Nanobody variants against a PF13151 family protein from Prevotella

The target was a PF13151 family protein from Prevotella: MKLYHGTSEEFEIPNIVMCKPMTDFGKGFYLSSEIKLAKEWKKFSPNHHVLIFDIVLSDINTCKLRIKRFNKADKEWAKFIYNNRRGKCKSNRYDLVIGPIADNGIEVLFQELEHGNKTNEEWENLAKKLSSRKFSSIQYCFKTDMALKLLKYETKS

The starting nanobody, numbered sequentially rather than by an antibody scheme, was: QVQLVESGGGLVQPGGSLRLSCAASGFNFTGYEMNWVRQPPGKGLEWVSAISGSGDHFYYADSVEGRFTIIRDNDKKMVYLQMTSLKTEDTAVYYCARVPPSMHGQYYPEIPPEGQGTQVTVSS

A model of the two together, with the target as the first chain:
């Protein structure tokens, strides 16, 4: 299986220390299952290219890593994203987090949530709005060097 | 047309203070998390600080926490970086930047500068 990372940098081995905090699944190296999504970074960087990595799906299922999977874009997924992006998750409990990619406009949707009472209904509405696009795309957040050992750098595009 | 214009850089001694400004135009300013990133001499971009669209949530790199303060003024469409207790390691070109509007902007280092930046030099 191939995973894609859009960047203006040149590397074969990701450096998690350099990754931005306050992201959907927290600090880590993010890969997309779809090359089209990795290419959208080009709007912001003319030196953009796509790094291509290979991974064996059976190795994910049989490894001893601490893995969090979101099988659907529900309120637990939305709460996890919100808490990470607002800096409310200080400890790293996982080596790898896998789940749906959130929609555009996430900051506006978070402001709407914050003006309410954070009821269960409001969390469900956030999850629905964050997932209003087709759920064809999955993101993989590699949070530790042990998890990065699942990746094999293949080439760049 | 999106514009981000940085200013307020200069030469300062170690232990000194500076306030950087960023004037924003051409986009829905309050709908974006705003960031400061810096490029030290001969090095790549380094993330410094972020502030949520409302201004209610703000974050710092470990290397600057306790010394730098990020502020935004949504009425004036301005972002500021108040820097105190400056060190020679803070010498860099400083840029303000938007978080890209999609998940794809989560890649390391994923916040490209959109302006010319402002030079900060900390030297004895």
């Amino acid at each position: 299986m191939k995973l894609y990372h859009g960047t203006s940098e040149e590397f074969e081995i990701p450096n998690i220390v350099m990754c931005k905090p306050m992201t959907d699944f927290g600090k880590g190296f993010y890969l997309s299952s779809e090359i089209k999504l990795a290419k959208e970074w080009k709007k912001f960087s003319p030196n953009h290219h796509v790094l291509i990595f290979d991974i064996v799906l059976s190795d994910i299922n049989t490894c001893k890593l601490r893995i969090k999977r979101f099988n659907k874009a529900d309120k637990e997924w939305a709460k996890f994203i919100y808490n990470n992006r607002r800096g409310k998750c200080k400890s790293n409990r996982y080596d790898l987090v896998i789940g749906p990619i959130a929609d555009n406009g996430i900051e506006v949707l978070f402001q709407e949530l914050e003006h309410g009472n954070k009821t269960n209904e409001e969390w469900e509405n956030l999850a629905k709005k964050l997932s209003s696009r087709k759920f064809s795309s999955i993101q993989y957040c590699f949070k530790t060097d042990m998890a990065l050992k699942l990746l094999k750098y293949e080439t760049k595009s | 047309q999106v514009q981000l214009v940085e200013s307020g850089g200069g030469l300062v001694q170690p232990g000194g203070s500076l306030r950087l400004s960023c004037a924003a135009s051409g986009f829905n300013f309050t709908g974006y998390e705003m960031n400061w990133v810096r490029q030290p001499p001969g090095k790549g971009l380094e993330w410094v600080s972020a502030i949520s669209g409302s201004g209610d949530h703000f974050y710092y790199a470990d290397s600057v926490e306790g010394r730098f303060t990020i502020i935004r003024d949504n009425d004036k469409k301005m972002v500021y970086l108040q820097m105190t207790s400056l060190k020679t390691e803070d010498t860099a070109v400083y840029y303000c930047a938007r978080v890209p509007p999609s998940m794809h902007g989560q890649y390391y280092p994923e916040i490209p500068p959109e302006g010319q930046g402002t030079q900060v030099t900390v030297s004895s």

All structures and binding effects described here were predicted by computation, and none was measured.

S54Y was predicted to leave the starting design the better binder. The binder's Ser54 had only grazed target Glu107 and Gln111, whereas tyrosine lay against Gln111. That added contact did not explain the loss, and the mutation was dropped.

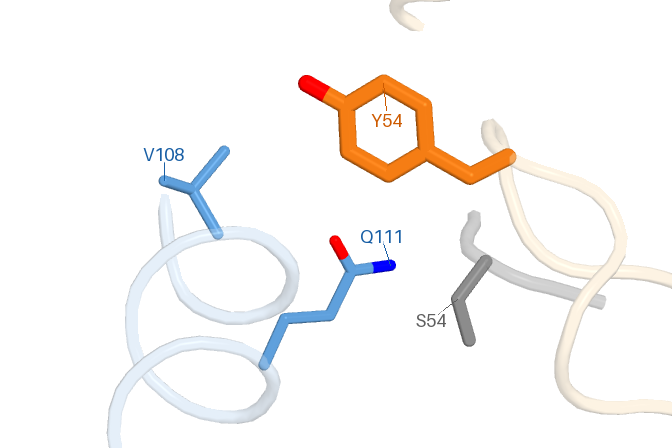
S54Y near target Val108 and Gln111, with the old side chain in gray, the new one in orange and target residues in blue. Dashes in these pictures mark polar contacts in a single prediction; the text follows the consensus of the predictions, so the two can differ.

S54D/M103P amounted to a neutral change in predicted binding. The binder's Asp54 rested on target Gln111 but brought a negative charge close to Glu107 and Glu114. Binder Pro103 reached target Leu37, where methionine had held no lasting contact. Extra packing may have offset charge repulsion, but the mutations were not tried separately, and neither was kept.

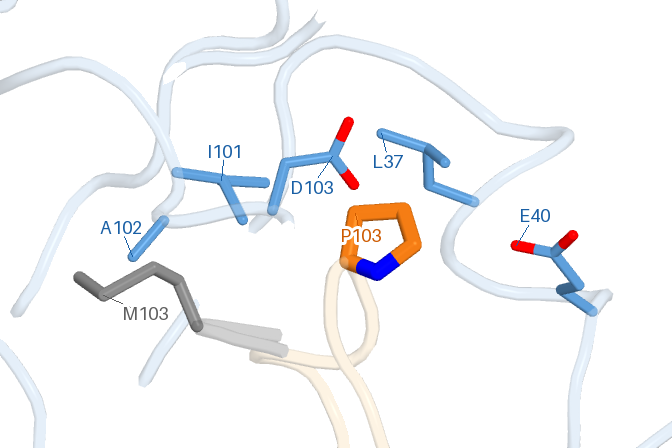
M103P with target Leu37, Glu40, Ile101, Ala102 and Asp103, the old binder laid onto the new pose.

The mutant bearing T30S was expected to stick to the target about as well as the starting design. Binder residue 30 hydrogen-bonded to target Gln111 through its backbone in both cases, which probably made the threonine methyl group dispensable. Thr30 stayed.

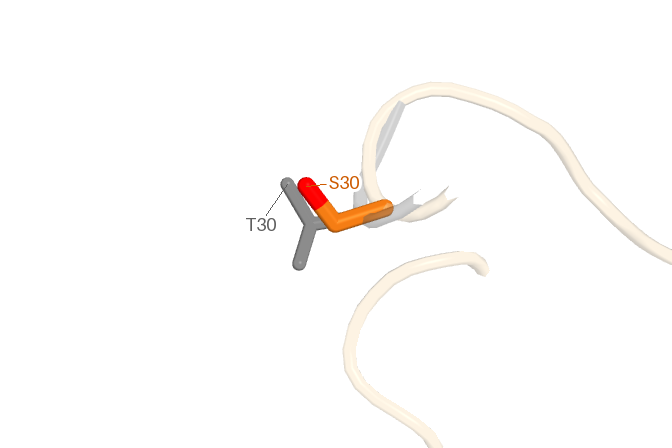
T30S, with no target residue near enough to be drawn.

With G31Y/E33S/P101D, predicted binding went down sharply, and the mutant could not be placed reliably on the target. Beforehand, binder Glu33 had formed a salt bridge with target Lys20, binder Pro101 had rested on target Phe44, and binder Gly31 had skimmed target Glu107 and Val108. Removing the charge pair was a plausible cause, as was putting an acid beside an aromatic ring, but no mutation could be singled out. All three were discarded.

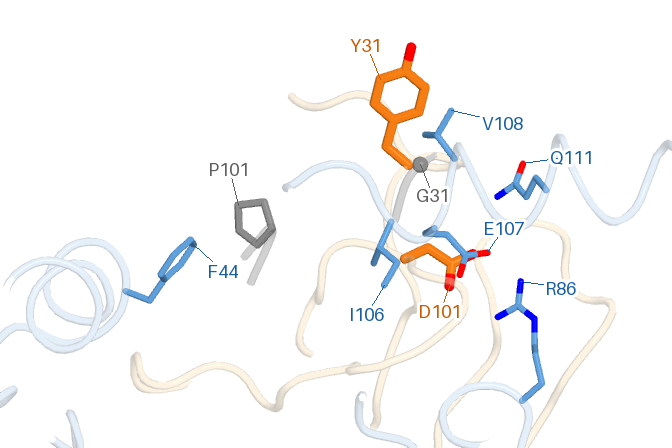
G31Y and P101D laid onto the earlier design's pose, with target residues including Phe44, Glu107 and Val108.

Modelled engagement of the target by Y32K/S52V/G53L waned greatly, leaving no dependable binding arrangement. In the starting design, the backbone of binder Gly53 had hydrogen-bonded to target Glu107. Binder Tyr32 and Ser52 had brushed that same glutamate, and Ser52 also target Arg86. Leucine may have crowded a backbone that needed to approach closely, although the other two mutations could have contributed. The starting design remained in place.

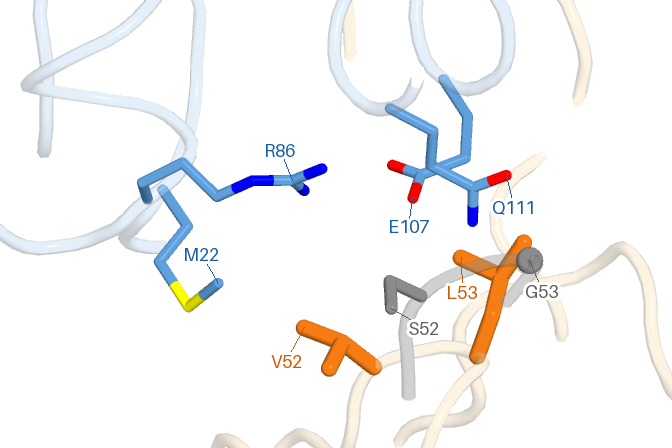
G53L and S52V with target Met22, Arg86, Glu107 and Gln111.

Y59E was predicted to outperform the starting design. The binder's Tyr59 had lain against target Met22 and Arg86 and hydrogen-bonded to the backbone of Arg85. Glutamate kept the Met22 contact and formed a salt bridge with target Lys90, while binder Ala50 also settled against Met22. An acid probably suited this stretch of the target, which is rich in arginine and lysine. The mutant became the best design so far.

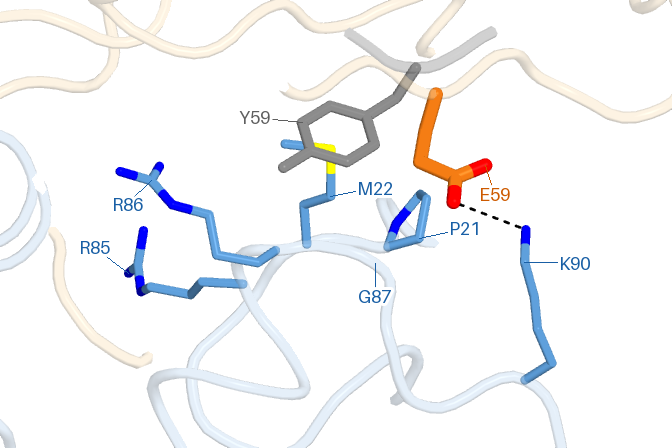
Y59E with target Pro21, Met22, Arg85, Arg86, Gly87 and Lys90.

H57Y/P101K amounted to a further improvement in computed binding. At binder position 57, tyrosine retained histidine's contact with target Arg86 and exchanged a hydrogen bond to Glu114 for packing against Lys88. Binder Pro101, by now only grazing target Asn104, gave way to a lysine resting on target Gly105. Elsewhere, binder His104 moved from target Ile106 to Ile101, binder Tyr108 gained target Asn15, and binder Ala50 left target Met22. The benefit could not be assigned to either mutation, and both were carried forward.

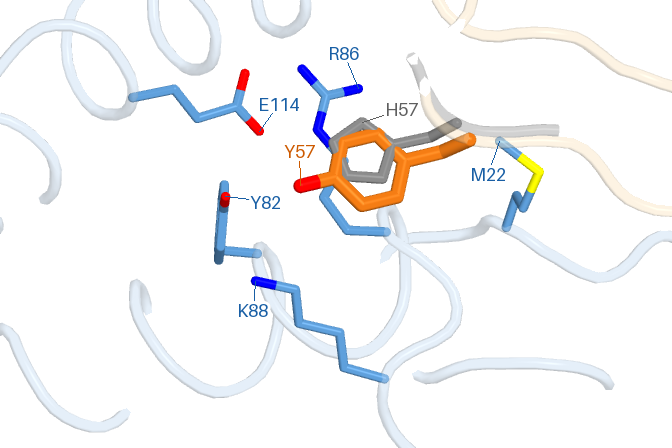
H57Y with target Met22, Tyr82, Arg86, Lys88 and Glu114.

The binder bearing N35E was expected to stick less well than the best design so far. Like asparagine, glutamate made only marginal contact with target Lys20, so the added acid brought no salt bridge. Binder Tyr107 gained target Tyr30, but binder His104 lost target Ile101, binder Tyr108 lost target Pro14 and Asn15, and binder Glu33 ended up near the like-charged target Glu107. These indirect changes may have accounted for the decline, and Asn35 was retained.

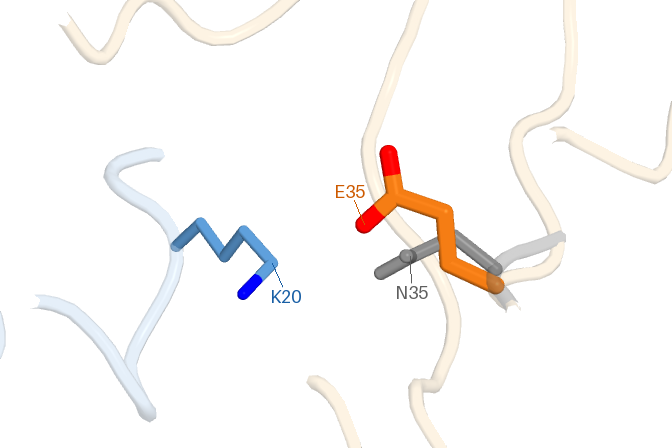
N35E with target Lys20.

With S102G, predicted binding stayed about where it was. The binder's serine had lightly touched target Asp103, and glycine was just as loosely associated with target Glu40 and Asn104. Neighbouring binder Lys101 picked up packing against Asn104. The serine hydroxyl apparently contributed little in this design, and the mutation was not adopted.

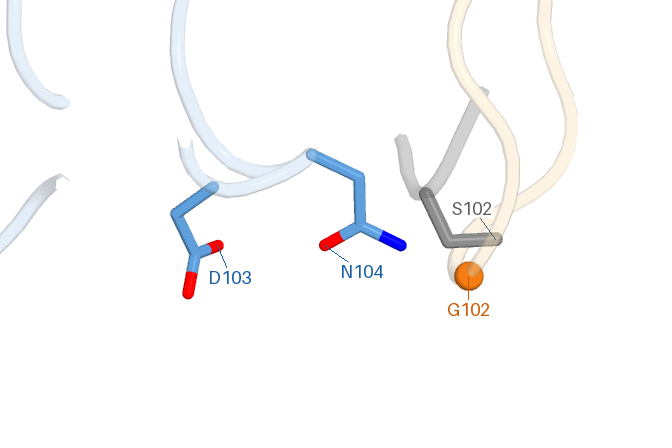
S102G with target Asp103 and Asn104.

Engagement by the T30I/E59Y mutant was predicted to fall steeply. Binder Ile30 preserved the backbone hydrogen bond to target Gln111. Binder Glu59, which at this stage lay on target Pro21 and Met22 without the Lys90 salt bridge, became a tyrosine that contacted Met22 and Arg86 and hydrogen-bonded to the latter's backbone. The binder's Tyr57, His104 and Tyr107 lost target Lys88, Ile101 and Lys20, respectively. The result agreed with the earlier preference for glutamate at 59, though Ile30 may have shared the blame. Neither mutation was kept.

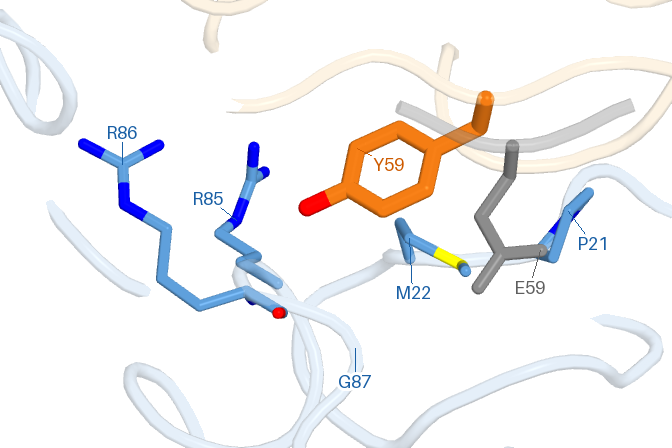
E59Y with target Pro21, Met22, Arg85, Arg86 and Gly87.

P100M was predicted to roughly match the best design so far. Binder Pro100 had sat against target Phe44, whereas methionine only skimmed Asn104, and the nanobody shifted on the target. Binder Glu33 and Ala50 gained target Met22, and the backbone of binder Ser102 bonded to target Arg85. Meanwhile, the binder's His104, Tyr107 and Tyr108 lost target Ile101, Lys20 and Pro14, respectively. Gains and losses seemed to cancel, and Pro100 stayed.

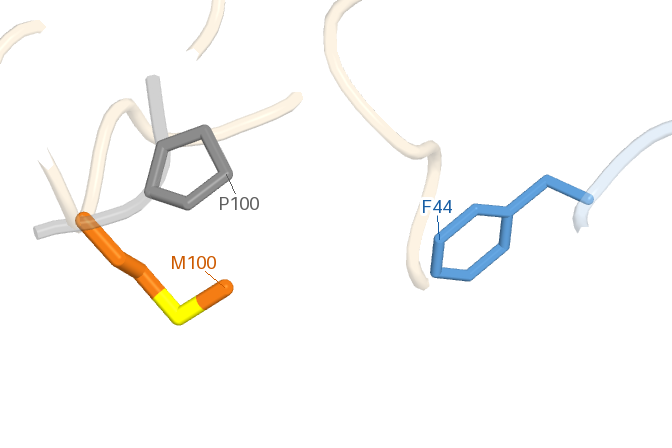
P100M with target Phe44.

E33M/S52I amounted to a large predicted setback, with no trustworthy model of the complex. Methionine could not reproduce the salt bridge from binder Glu33 to target Lys20. Isoleucine added bulk where binder Ser52 had just reached target Met22, Arg86 and Glu107. Loss of the charge pair was again a likely cause, although this mutant did not isolate it. The pair was rejected.

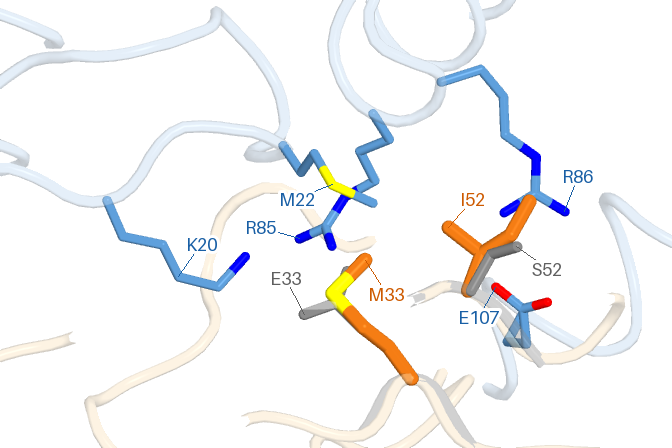
E33M and S52I laid onto the earlier design's pose, with target Lys20, Met22, Arg85, Arg86 and Glu107.

The mutant bearing N35W/E59I/M103L was expected to hold the target far less well than the best design so far. Binder Trp35 pressed on target Lys20, which asparagine had scarcely reached, and binder Ile59 kept glutamate's contacts with target Pro21 and Met22 but lacked its charge. Binder Met103 had lain on target Trp41 and Phe44, whereas leucine only brushed Trp41 and Arg85. Although binder Tyr57 gained target Glu114, the binder's Glu46, Tyr107 and Pro112 lost target Met18, Lys20 and Trp41, respectively. Both the missing acid and poorer cover of the aromatic patch may have mattered, and the mutant was set aside.

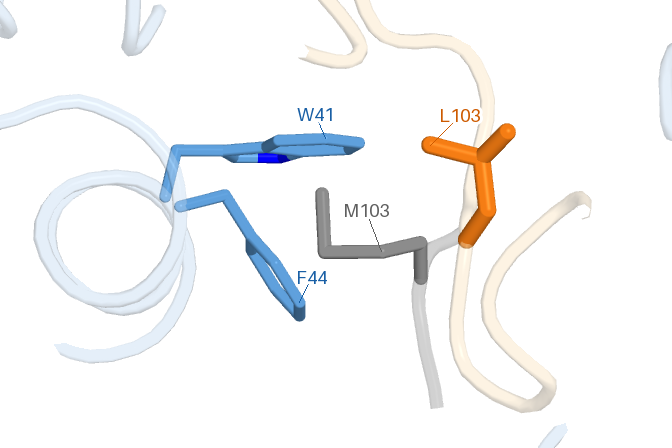
M103L with target Trp41 and Phe44.

With D56K, computed binding held about steady. Neither aspartate nor lysine at binder position 56 made a persistent contact with the target, which probably explained why reversing the charge mattered so little. Binder Lys101 gained packing against target Asn104, but the mutation was not taken forward.

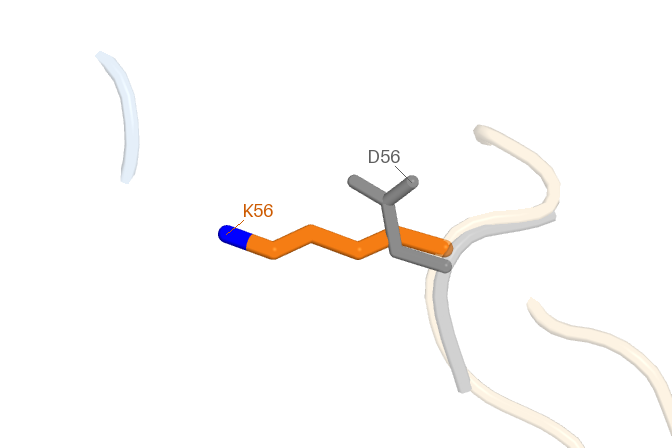
D56K, with no target residue close enough to be shown.

Predicted engagement by G31N/E59Y/Q106S waned. Binder Asn31 rested on target Val108, which glycine had only grazed, and binder Tyr59 added target Gly87 to the Pro21 and Met22 contacts. Binder Gln106 had loosely bordered several target residues, including Tyr30 and Trp41, while serine lay against Tyr30 and made a backbone-to-backbone hydrogen bond with target Lys20. The nanobody shifted, and its Ser102 gained hydrogen bonds to target Arg85 and Ala102, but its Glu46, Met103 and His104 lost target Met18, Trp41 and Ile101, respectively. The new contacts apparently did not make up for those losses or for the removal of Glu59, and none of the mutations was kept.

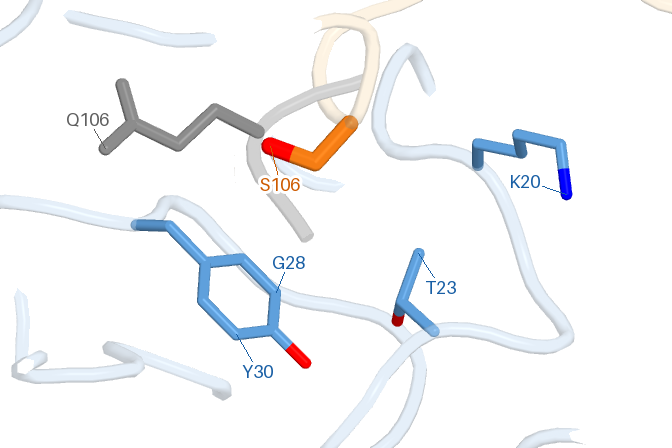
Q106S with target Lys20, Thr23, Gly28 and Tyr30, the old binder laid onto the new pose.

E33Y/S52G/E59K was predicted to leave the best design so far much the better binder, and no reliable placement emerged for the mutant. It removed the salt bridge from binder Glu33 to target Lys20, along with the small Ser52 side chain near target Met22, Arg86 and Glu107. It also reversed the charge of binder residue 59, which had rested on target Pro21 and Met22. Losing both acids and adding a lysine probably suited this basic surface poorly, though the effects could not be separated. The mutant was discarded.

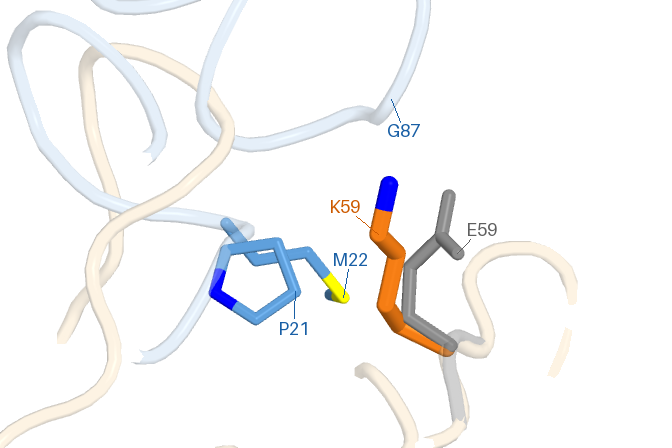
E59K laid onto the earlier design's pose, with target Pro21, Met22 and Gly87.

G31Y/S52I/Y57H amounted to an improvement in predicted binding. Binder Tyr31 packed against target Val108 and binder Ile52 against target Arg86, where glycine and serine had made only glancing contact. Histidine, back at binder position 57, kept Arg86 and traded target Lys88 for Met22 and Gly87. Binder Glu33 and Ala50 also closed onto Met22. Larger side chains may have filled loosely occupied space, but no one mutation could take the credit, and all three were kept. G31Y and S52I had each appeared earlier in a much poorer mutant lacking Glu33, which suggested that their companions had caused those losses.

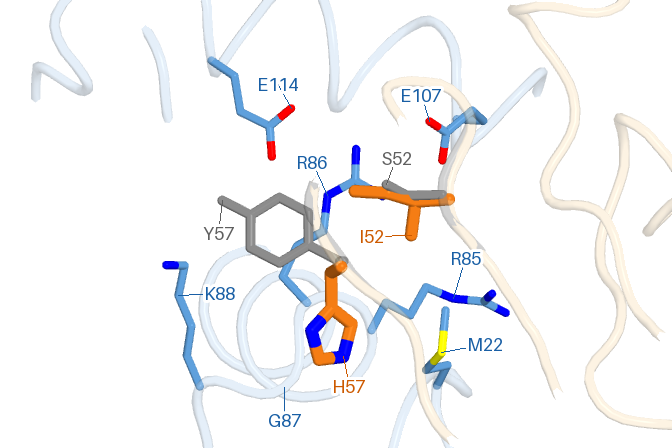
Y57H and S52I with target residues including Met22, Arg86, Gly87 and Lys88.

The best design overall differed from the start by G31Y/S52I/Y59E/P101K and was predicted to bind far better: QVQLVESGGGLVQPGGSLRLSCAASGFNFTYYEMNWVRQPPGKGLEWVSAIIGSGDHFEYADSVEGRFTIIRDNDKKMVYLQMTSLKTEDTAVYYCARVPKSMHGQYYPEIPPEGQGTQVTVSS

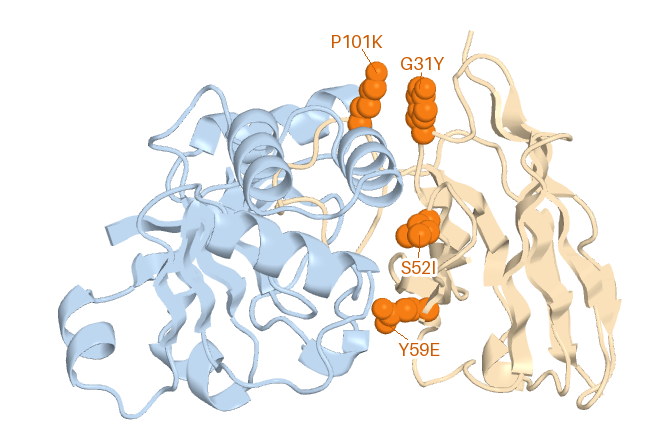
The whole final complex, with the target in pale blue, the binder in pale orange and side chains that differ from the start as orange spheres.

Taken together, the predictions favored a binder with glutamate at positions 33 and 59. Glu33 paired with target Lys20, and every mutant that replaced it fared far worse, though each carried other mutations too. Glu59 lay on target Pro21 and Met22 and was the only mutation to help on its own. Its salt bridge to target Lys90 did not persist, so general charge complementarity may have been the real advantage. Around these acids, the favored design covered target Lys20 to Met22 with binder Trp47, Ala50 and Ile111, target Arg86 with binder Ile52 and His57, and target Val108 with binder Tyr31. Binder Thr30 and Gly53 supplied backbone hydrogen bonds to target Gln111 and Glu107, and serine served about equally well at 30.

The binder's long third loop carried much of the remaining modelled interface, although many of its positions were never varied. Its Pro100, Tyr107 and Pro112 laid their rings on the target's Trp41 and Phe44 patch, and its Tyr108 sat among target Pro14, Met18, Cys19 and Phe29. Its polar Ser102, His104 and Glu110 hydrogen-bonded to target Asp103, Glu40 and the Thr7–Ser8 segment, respectively. Lysine at binder position 101 was favored only as part of a pair of mutations, while D56K, P100M and S102G made little difference.

The predictions argued against tyrosine at binder position 54, glutamate at 35, and giving up either acid at 33 or 59. Less directly, they also disfavored bulk at 35 or 53 and an acid at 101, which appeared only in combined mutants. An added contact was not enough by itself, since several mutants gained packing at the mutated position and were still predicted to bind worse.